A phenylalanine in a loop of the target, a response regulatory domain-containing protein from Herbiconiux, lay in a site formed with neighbouring helices and the N-terminal strand. The starting design, a 63-residue minibinder, paired its fourth strand with that target strand and laid its sheet against the helices. All structures and binding changes reported here were computed by a model, not measured.

Target sequence: MGIQLSVSAPEGARVAIVSKDALFTGGLRHWLGSNDPQLDVVLAATSWGDLLHDPDFPTDLVILDAASSTRNSVESRVRTLRATGTAVLVMTTTGIGDDPQRAVSAGAFCVLDKSVPLGLIDEMARGAVGLPITHRG

Starting binder sequence: MEIKLLKFEKFLIPNDDDDDDYDDDFTLYVFEFEVGKKAEIIIIIFENKKGKIPIKIKIRFFR

This is the structural model for those sequences.
């Protein structure tokens, strides 16, 4: 039995990425570290269980890769994260059909295709945690 | 200083087959408190039969 404490800073946000896609995770983490230090990626997990057990969870935002999970588990995971006060972005490889509606109904801020420009992911992540949109473009 | 319970929620979290070590269902308990109109505290408990996730406490101070 242990207790872990997280304190949210009002001028920034702690971010988790949950994905088995190492190129996506590495690329996004590098891009945000170079271009938006207010979004601090403090953990990257390759599974749902690893996220929940990570000492840096909870974070302010989780970027959840739906392509790394079963379709039915994404909705439940989004509901769980939202219940803990955590904002959620869902990433997909196709971004089509009823899957986006179910994730958003469960509380995700939005659903993005992993192929969108990383700057768009940055903008949506800022929106999800209530940070102002930067003029970076 | 007054502590006010804002919300208590209990959820059953279905088993996720991504990880062998985490094959049990979880019960999620979330307690949300307001402390003296200056802070929000969220206590998060993931409970399963193996009991391995630490209790998580999130504090957010208002401006």
């Amino acid at each position: 039995m242990g207790i872990q404490l997280s304190v949210s800073a009002p001028e920034g946000a702690r971010v988790a990425i949950v994905s088995k896609d190492a190129l996506f995770t590495g690329g996004l983490r590098h891009w945000l570290g170079s271009n938006d230090p207010q979004l601090d990626v403090v953990l990257a997990a390759t599974s749902w269980g690893d996220l929940l057990h990570d000492p840096d969870f909870p974070t302010d935002l989780v970027i959840l890769d739906a392509a790394s999970s079963t379709r039915n588990s994404v909705e439940s995971r989004v509901r769980t994260l939202r219940a803990t006060g955590t904002a959620v972005l869902v990433m997909t490889t196709t971004g089509i059909g009823d899957d986006p509606q179910r994730a958003v109904s469960a509380g995700a801020f939005c659903v993005l295709d992993k192929s969108v420009p990383l700057g768009l992911i940055d903008e949506m992540a800022r929106g999800a945690v209530g940070l102002p949109i930067t003029h970076r473009g | 200083m007054e502590i006010k319970l804002l919300k208590f929620e209990k959820f059953l979290i279905p088993n996720d087959d991504d990880d062998d070590d985490y094959d049990d269902d979880f019960t999620l308990y979330v307690f949300e408190f307001e402390v003296g109109k200056k802070a929000e505290i969220i206590i998060i408990i993931f409970e399963n039969k193996k009991g391995k996730i630490p209790i998580k406490i999130k504090i957010r101070f208002f401006r």

## Variant 1

Ile13Asn + Asp16Glu + Ile57Tyr altered binder residues that had, respectively, touched target Thr80, formed a salt bridge with target Arg77, and rested against target Ile3 and Leu5. Predicted binding was reduced, and the starting design was kept. The variant could not be placed reliably on the target, so no single replacement could be blamed.

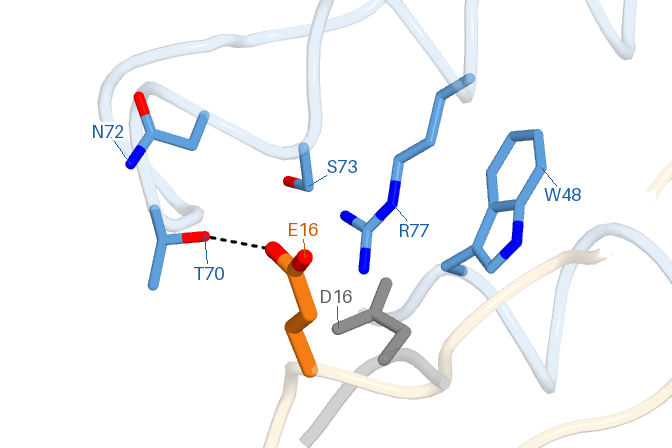
Asp16Glu near target Thr70, Asn72 and Arg77, with the old side chain gray, the new one orange and target residues blue. Each close-up shows one of several predicted models, with close polar atoms joined by dashes; the text goes by what most predictions agree on, which may be fewer bonds.

## Variant 2

Lys58Arg replaced a fourth-strand lysine that had hydrogen-bonded to the backbone of target Gly85. The variant ranked higher and became the best design so far. The arginine formed a salt bridge with target Asp60, lay against Pro58, and hydrogen-bonded to Thr86 and the backbones of Thr59 and Thr84. Its broad guanidinium group probably bridged these oxygens better than a lysine amine could, outweighing a lost contact between binder Val30 and target Ala83.

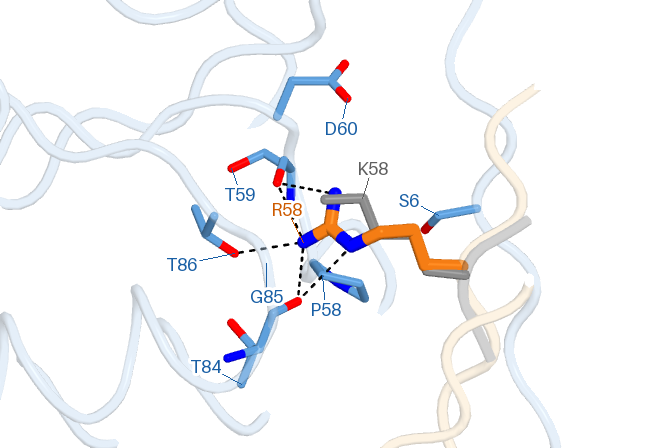
Lys58Arg among target Pro58, Thr59, Asp60, Thr84 and Thr86.

## Variant 3

Ile55Val + Ile57Ser + Arg58Ile changed the new arginine and two isoleucines whose backbones had paired with target Gly2, Gln4 and Ser6. Predicted binding was much weaker, and no dependable complex emerged. Isoleucine could not supply the arginine's polar bonds, a plausible cost, although its effect was not separated from the others.

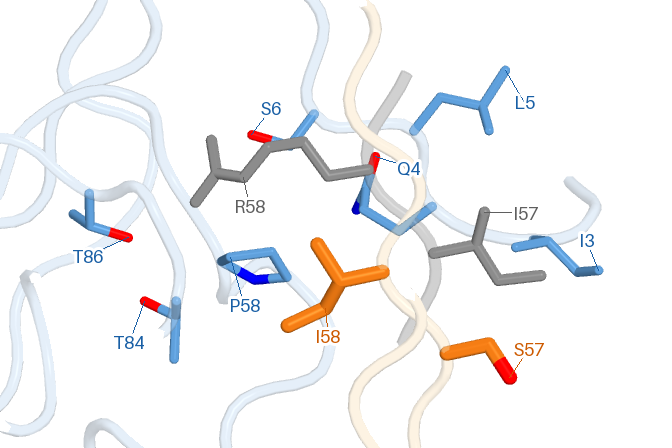
Arg58Ile and Ile57Ser near target Ile3, Leu5, Pro58 and Thr86.

## Variant 4

In Leu28Met + Ile57Gly + Arg58Met, the outgoing leucine had touched target Thr84, the isoleucine target Ile3 and Leu5, and the arginine the cluster around target Asp60. Predicted binding was essentially unchanged, and the variant was not adopted. Binder Met28 still reached Thr84, Gly57 kept the backbone pairing, and Met58 lay across target Ser6, Ser8, Arg14 and Pro58 through Asp60. That packing, with new contacts elsewhere on the sheet, may have offset the lost polar bonds.

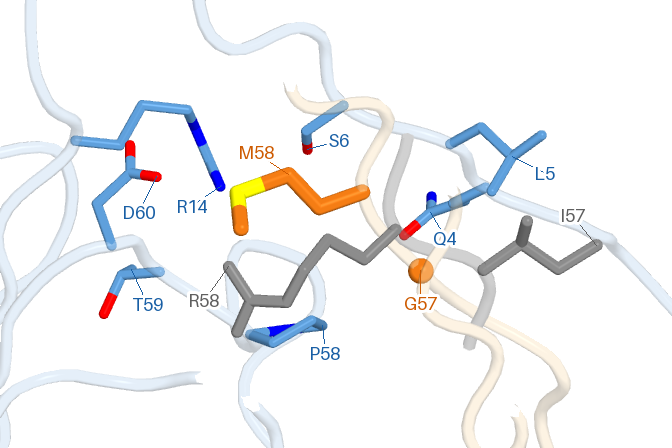
Arg58Met and Ile57Gly with target Leu5, Ser6, Arg14, Pro58 and Asp60.

## Variant 5

Phe26Ser + Arg58Pro + Ile59Lys replaced a phenylalanine that had grazed target Leu52, the arginine bound to target Asp60, and an isoleucine seated on target Leu5 and Val7. The variant ranked far lower and had no reliable placement. Proline lacks a backbone NH and may have distorted the pairing strand, while lysine brought charge to a hydrophobic contact.

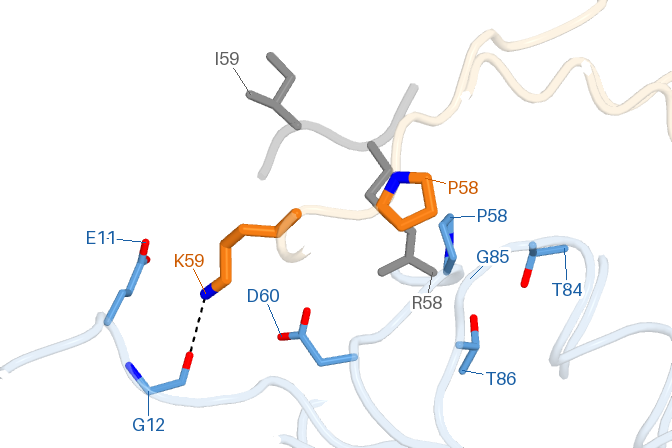
Arg58Pro and Ile59Lys near target Glu11, Pro58, Asp60 and Thr86.

## Variant 6

Asp18Asn + Ile57Arg changed a loop aspartate at the fringe of target Thr70 and the isoleucine against target Ile3 and Leu5. The pair was predicted to weaken binding. The modelled complex was uncertain, so a mismatch between arginine and those hydrophobic residues remained only a possibility.

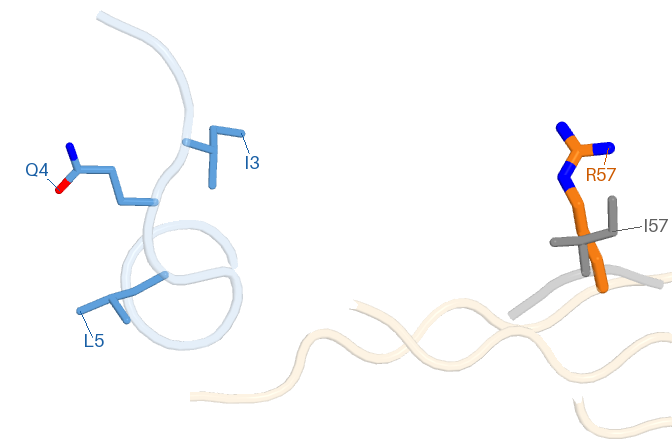
Ile57Arg beside target Ile3, Gln4 and Leu5.

## Variant 7

Phe26Tyr + Ile57His acted on the light contact with target Leu52 and the packing against target Ile3 and Leu5. The variant ranked about level with the best design so far and was set aside. Binder Tyr26 settled onto Leu52, whereas His57 lost the strand contacts and only brushed target Pro58. Gains on the helix may have balanced losses along the strand.

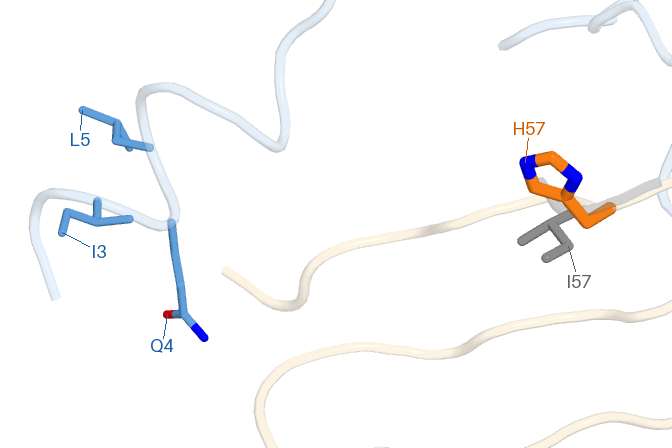
Ile57His with target Ile3, Gln4 and Leu5.

## Variant 8

Ile55Ala + Arg58Met + Arg63Gln replaced residues that had bonded, respectively, to target Gly2 and Gln4, the Asp60 cluster, and the Pro10 backbone. Predicted binding was greatly reduced, leaving no trustworthy structure. Because Arg58Met had been tolerated in variant 4, the other replacements or the combination probably contributed.

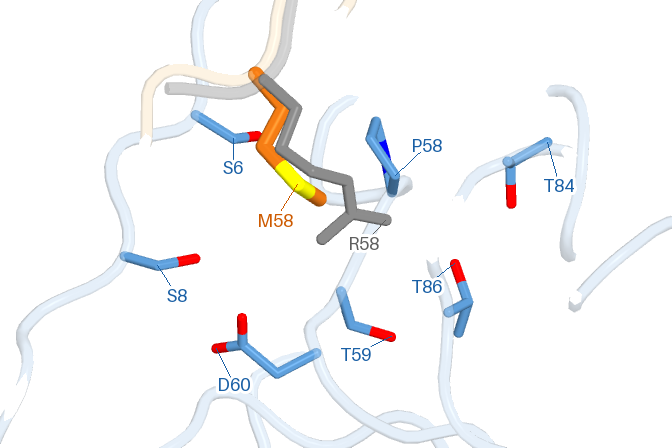
Arg58Met near target Ser6, Ser8, Pro58 and Asp60.

## Variant 9

Pro54Gly removed a fourth-strand proline that had rested on target Gly2 and Gln4. Predicted binding stayed about the same, and the replacement was not kept. Glycine hardly reached Gly2, and contacts with the target helices were both gained and lost. The proline ring therefore seemed dispensable.

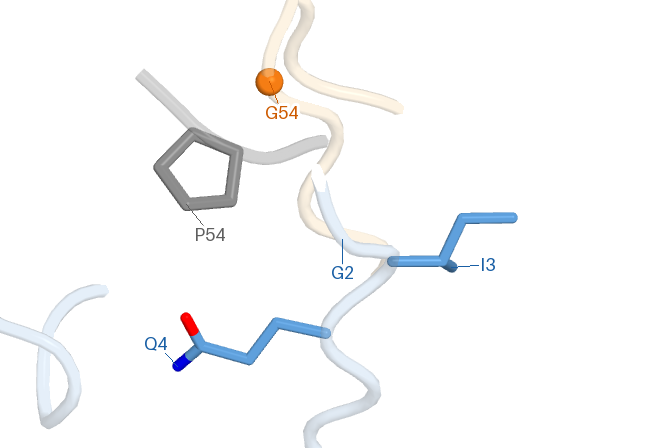
Pro54Gly beside target Gly2, Ile3 and Gln4.

## Variant 10

Pro14Asn + Pro54Ser replaced a loop proline without a lasting target contact and the proline on target Gly2 and Gln4. The ranking scarcely moved, and neither replacement was carried forward. Binder Asn14 found no steady partner and Ser54 only grazed Gly2, again suggesting that position 54 contributed little.

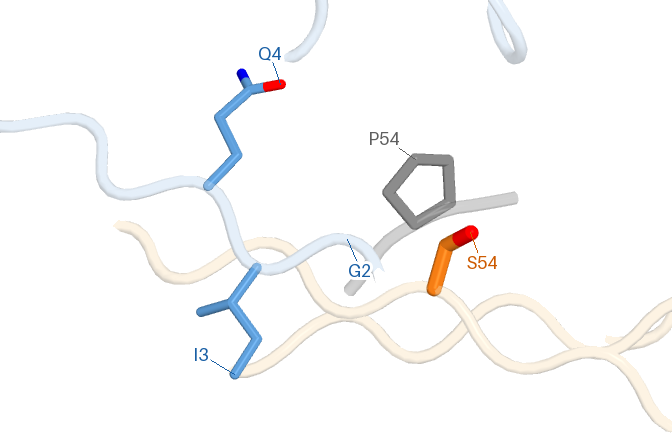
Pro54Ser beside target Gly2, Ile3 and Gln4.

## Variant 11

Ile59Leu + Arg60Tyr changed the isoleucine on target Leu5 and Val7 and an arginine that had hydrogen-bonded to the backbone of target Gly85. Together they were predicted to weaken binding sharply, and the binder's position became uncertain. Leucine favors strands less than β-branched isoleucine does, and tyrosine might not reproduce the arginine's bond. Either could have been responsible.

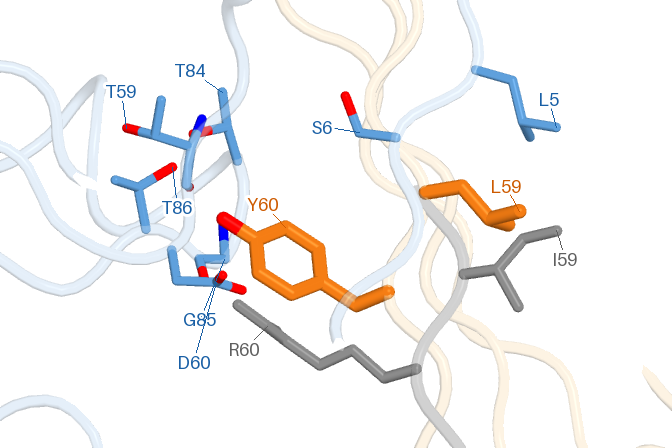
Arg60Tyr and Ile59Leu, laid onto the earlier design's pose, near target Leu5, Ser6, Asp60 and Gly85.

## Variant 12

Pro14Lys + Glu32Arg altered a loop position and a second-strand position, neither in steady contact with the target. Predicted binding was much stronger, making this the best design so far. The binder shifted: Lys14 lay against target Arg71 and Asn72, with a backbone hydrogen bond to Asn72, and Arg32 bonded to the backbone of target Arg82. Binder Phe11 also gained target Arg79 and Thr80, while some other packing was lost.

Removing proline may have freed the loop to pair through its backbone, and arginine probably suited the carbonyls near the helix end better than glutamate. Neither replacement was tested alone.

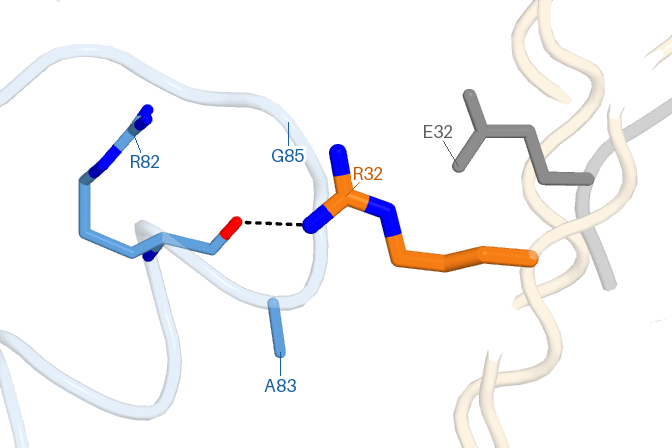
Glu32Arg near target Arg82, Ala83 and Gly85.

## Variant 13

Arg63Lys changed the binder's last residue, which by then only skimmed target Pro10. Predicted binding was effectively unchanged, and arginine was retained. The lysine made no lasting contact, consistent with a minor role for this terminus.

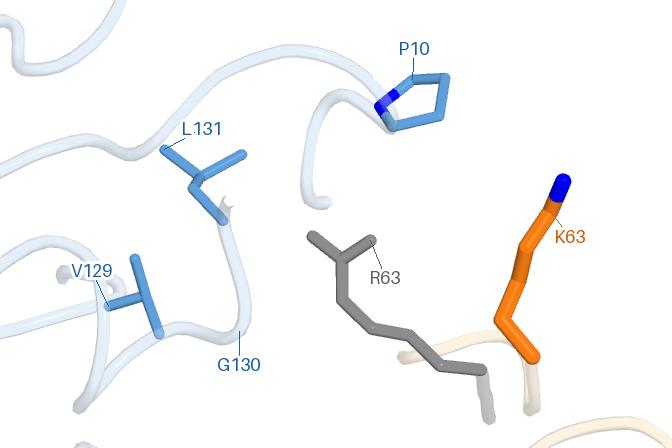
Arg63Lys near target Pro10 and Val129.

## Variant 14

Lys7Ser + Phe46Tyr + Pro54Ser replaced a lysine with no steady partner, a third-strand phenylalanine on target Leu52 and His53, and a proline that now only grazed target Gly2. Predicted binding improved, and all three were carried forward. Binder Tyr46 preserved the ring packing and added a hydrogen bond to the Leu52 backbone. That bond was the likeliest cause, since neither serine gained a contact, but no variant isolated it.

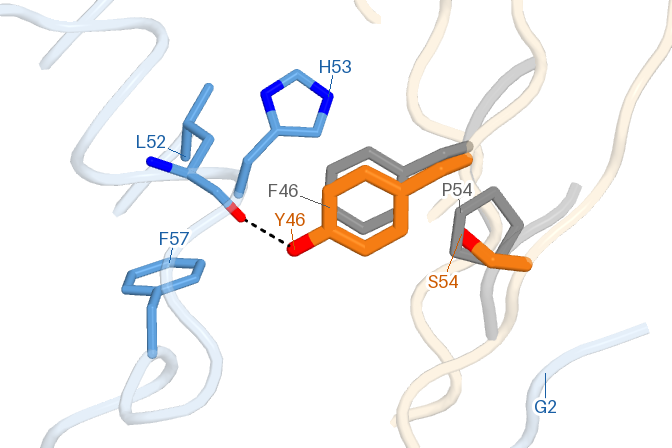
Phe46Tyr and Pro54Ser with target Gly2, Leu52, His53 and Phe57.

## Variant 15

Asp21Tyr + Arg32Tyr removed a loop aspartate close to the like-charged target Asp50 and the arginine bonded to target Arg82. This variant ranked far below the best design so far. Binder Tyr21 had no steady contact, Tyr32 only brushed target Ala83, and binder Lys14 and Asp16 lost contacts with target Arg71 and Asn72. These losses apparently outweighed any relief of charge repulsion, though either replacement could have disturbed the loop.

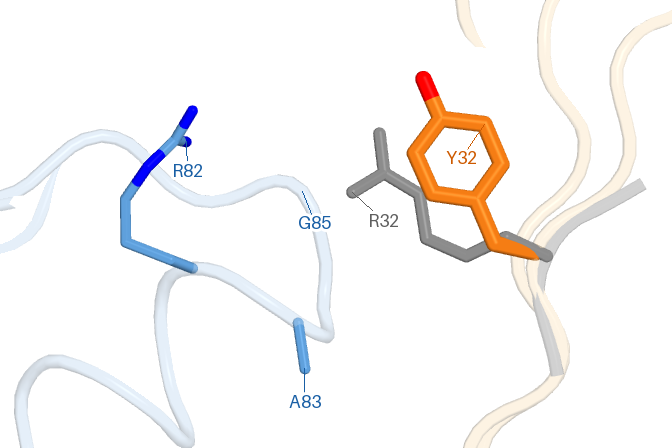
Arg32Tyr near target Arg82, Ala83 and Gly85.

## Variant 16

Glu9Ser + Lys14Ile changed a glutamate at the edge of target Ala83 and the lysine that had engaged target Arg71 and Asn72. Predicted binding held steady, and the variant was not adopted. Binder Ser9 remained peripheral, and Ile14 kept both the Arg71 packing and the backbone bond to Asn72. Positive charge at position 14 thus appeared unnecessary.

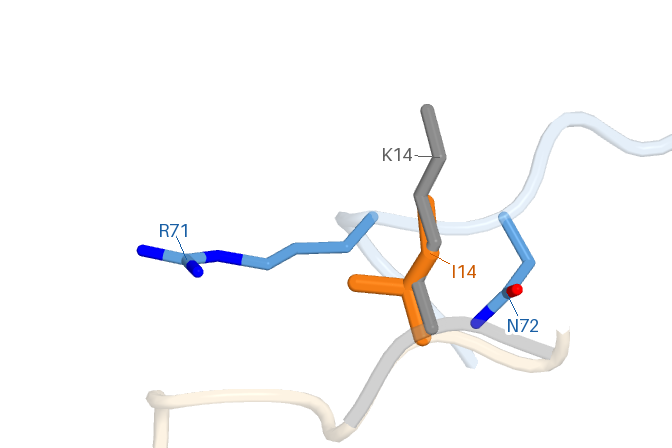
Lys14Ile beside target Arg71 and Asn72.

## Final design and target preferences

The best design overall was variant 14, which carried Lys7Ser + Pro14Lys + Glu32Arg + Phe46Tyr + Pro54Ser + Lys58Arg. It ranked far higher than the start, and its interface was predicted with confidence.

Final binder sequence: MEIKLLSFEKFLIKNDDDDDDYDDDFTLYVFRFEVGKKAEIIIIIYENKKGKISIKIRIRFFR

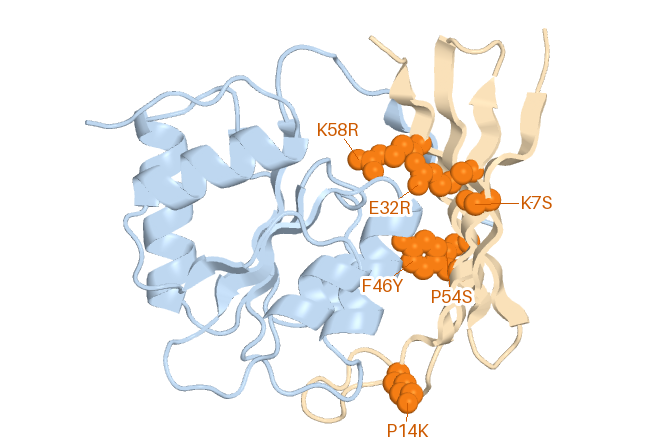
The whole final complex, with the target pale blue, the binder pale orange and side chains that differ from the start as orange spheres.

The predictions favored a binder strand paired through positions 55, 57 and 59 with target Gly2, Gln4, Ser6 and Ser8, with hydrophobic side chains covering target Leu5 and Val7. Nonpolar binder residues, including Phe11, Ile13, Leu28, Val30 and Ile44, covered the helices around target Leu52, Ala83 and Thr84.

Around that core, the higher-ranked designs offered hydrogen-bond donors to the target backbone: binder Arg58 beside target Asp60, where it also formed a salt bridge, Arg32 at target Arg82, and Tyr46 at target Leu52. At binder position 14, either lysine or isoleucine supported the backbone bond to target Asn72. Position 54 tolerated small residues, and position 63 accepted lysine.

The predictions argued against proline at binder position 58, tyrosine in place of Arg32 or Arg60, and replacement of Ile55 or Ile59, although each caution came from combined replacements. Position 57 accepted glycine or histidine in particular combinations, but no variant that replaced Ile57 or Arg58 was predicted to strengthen binding.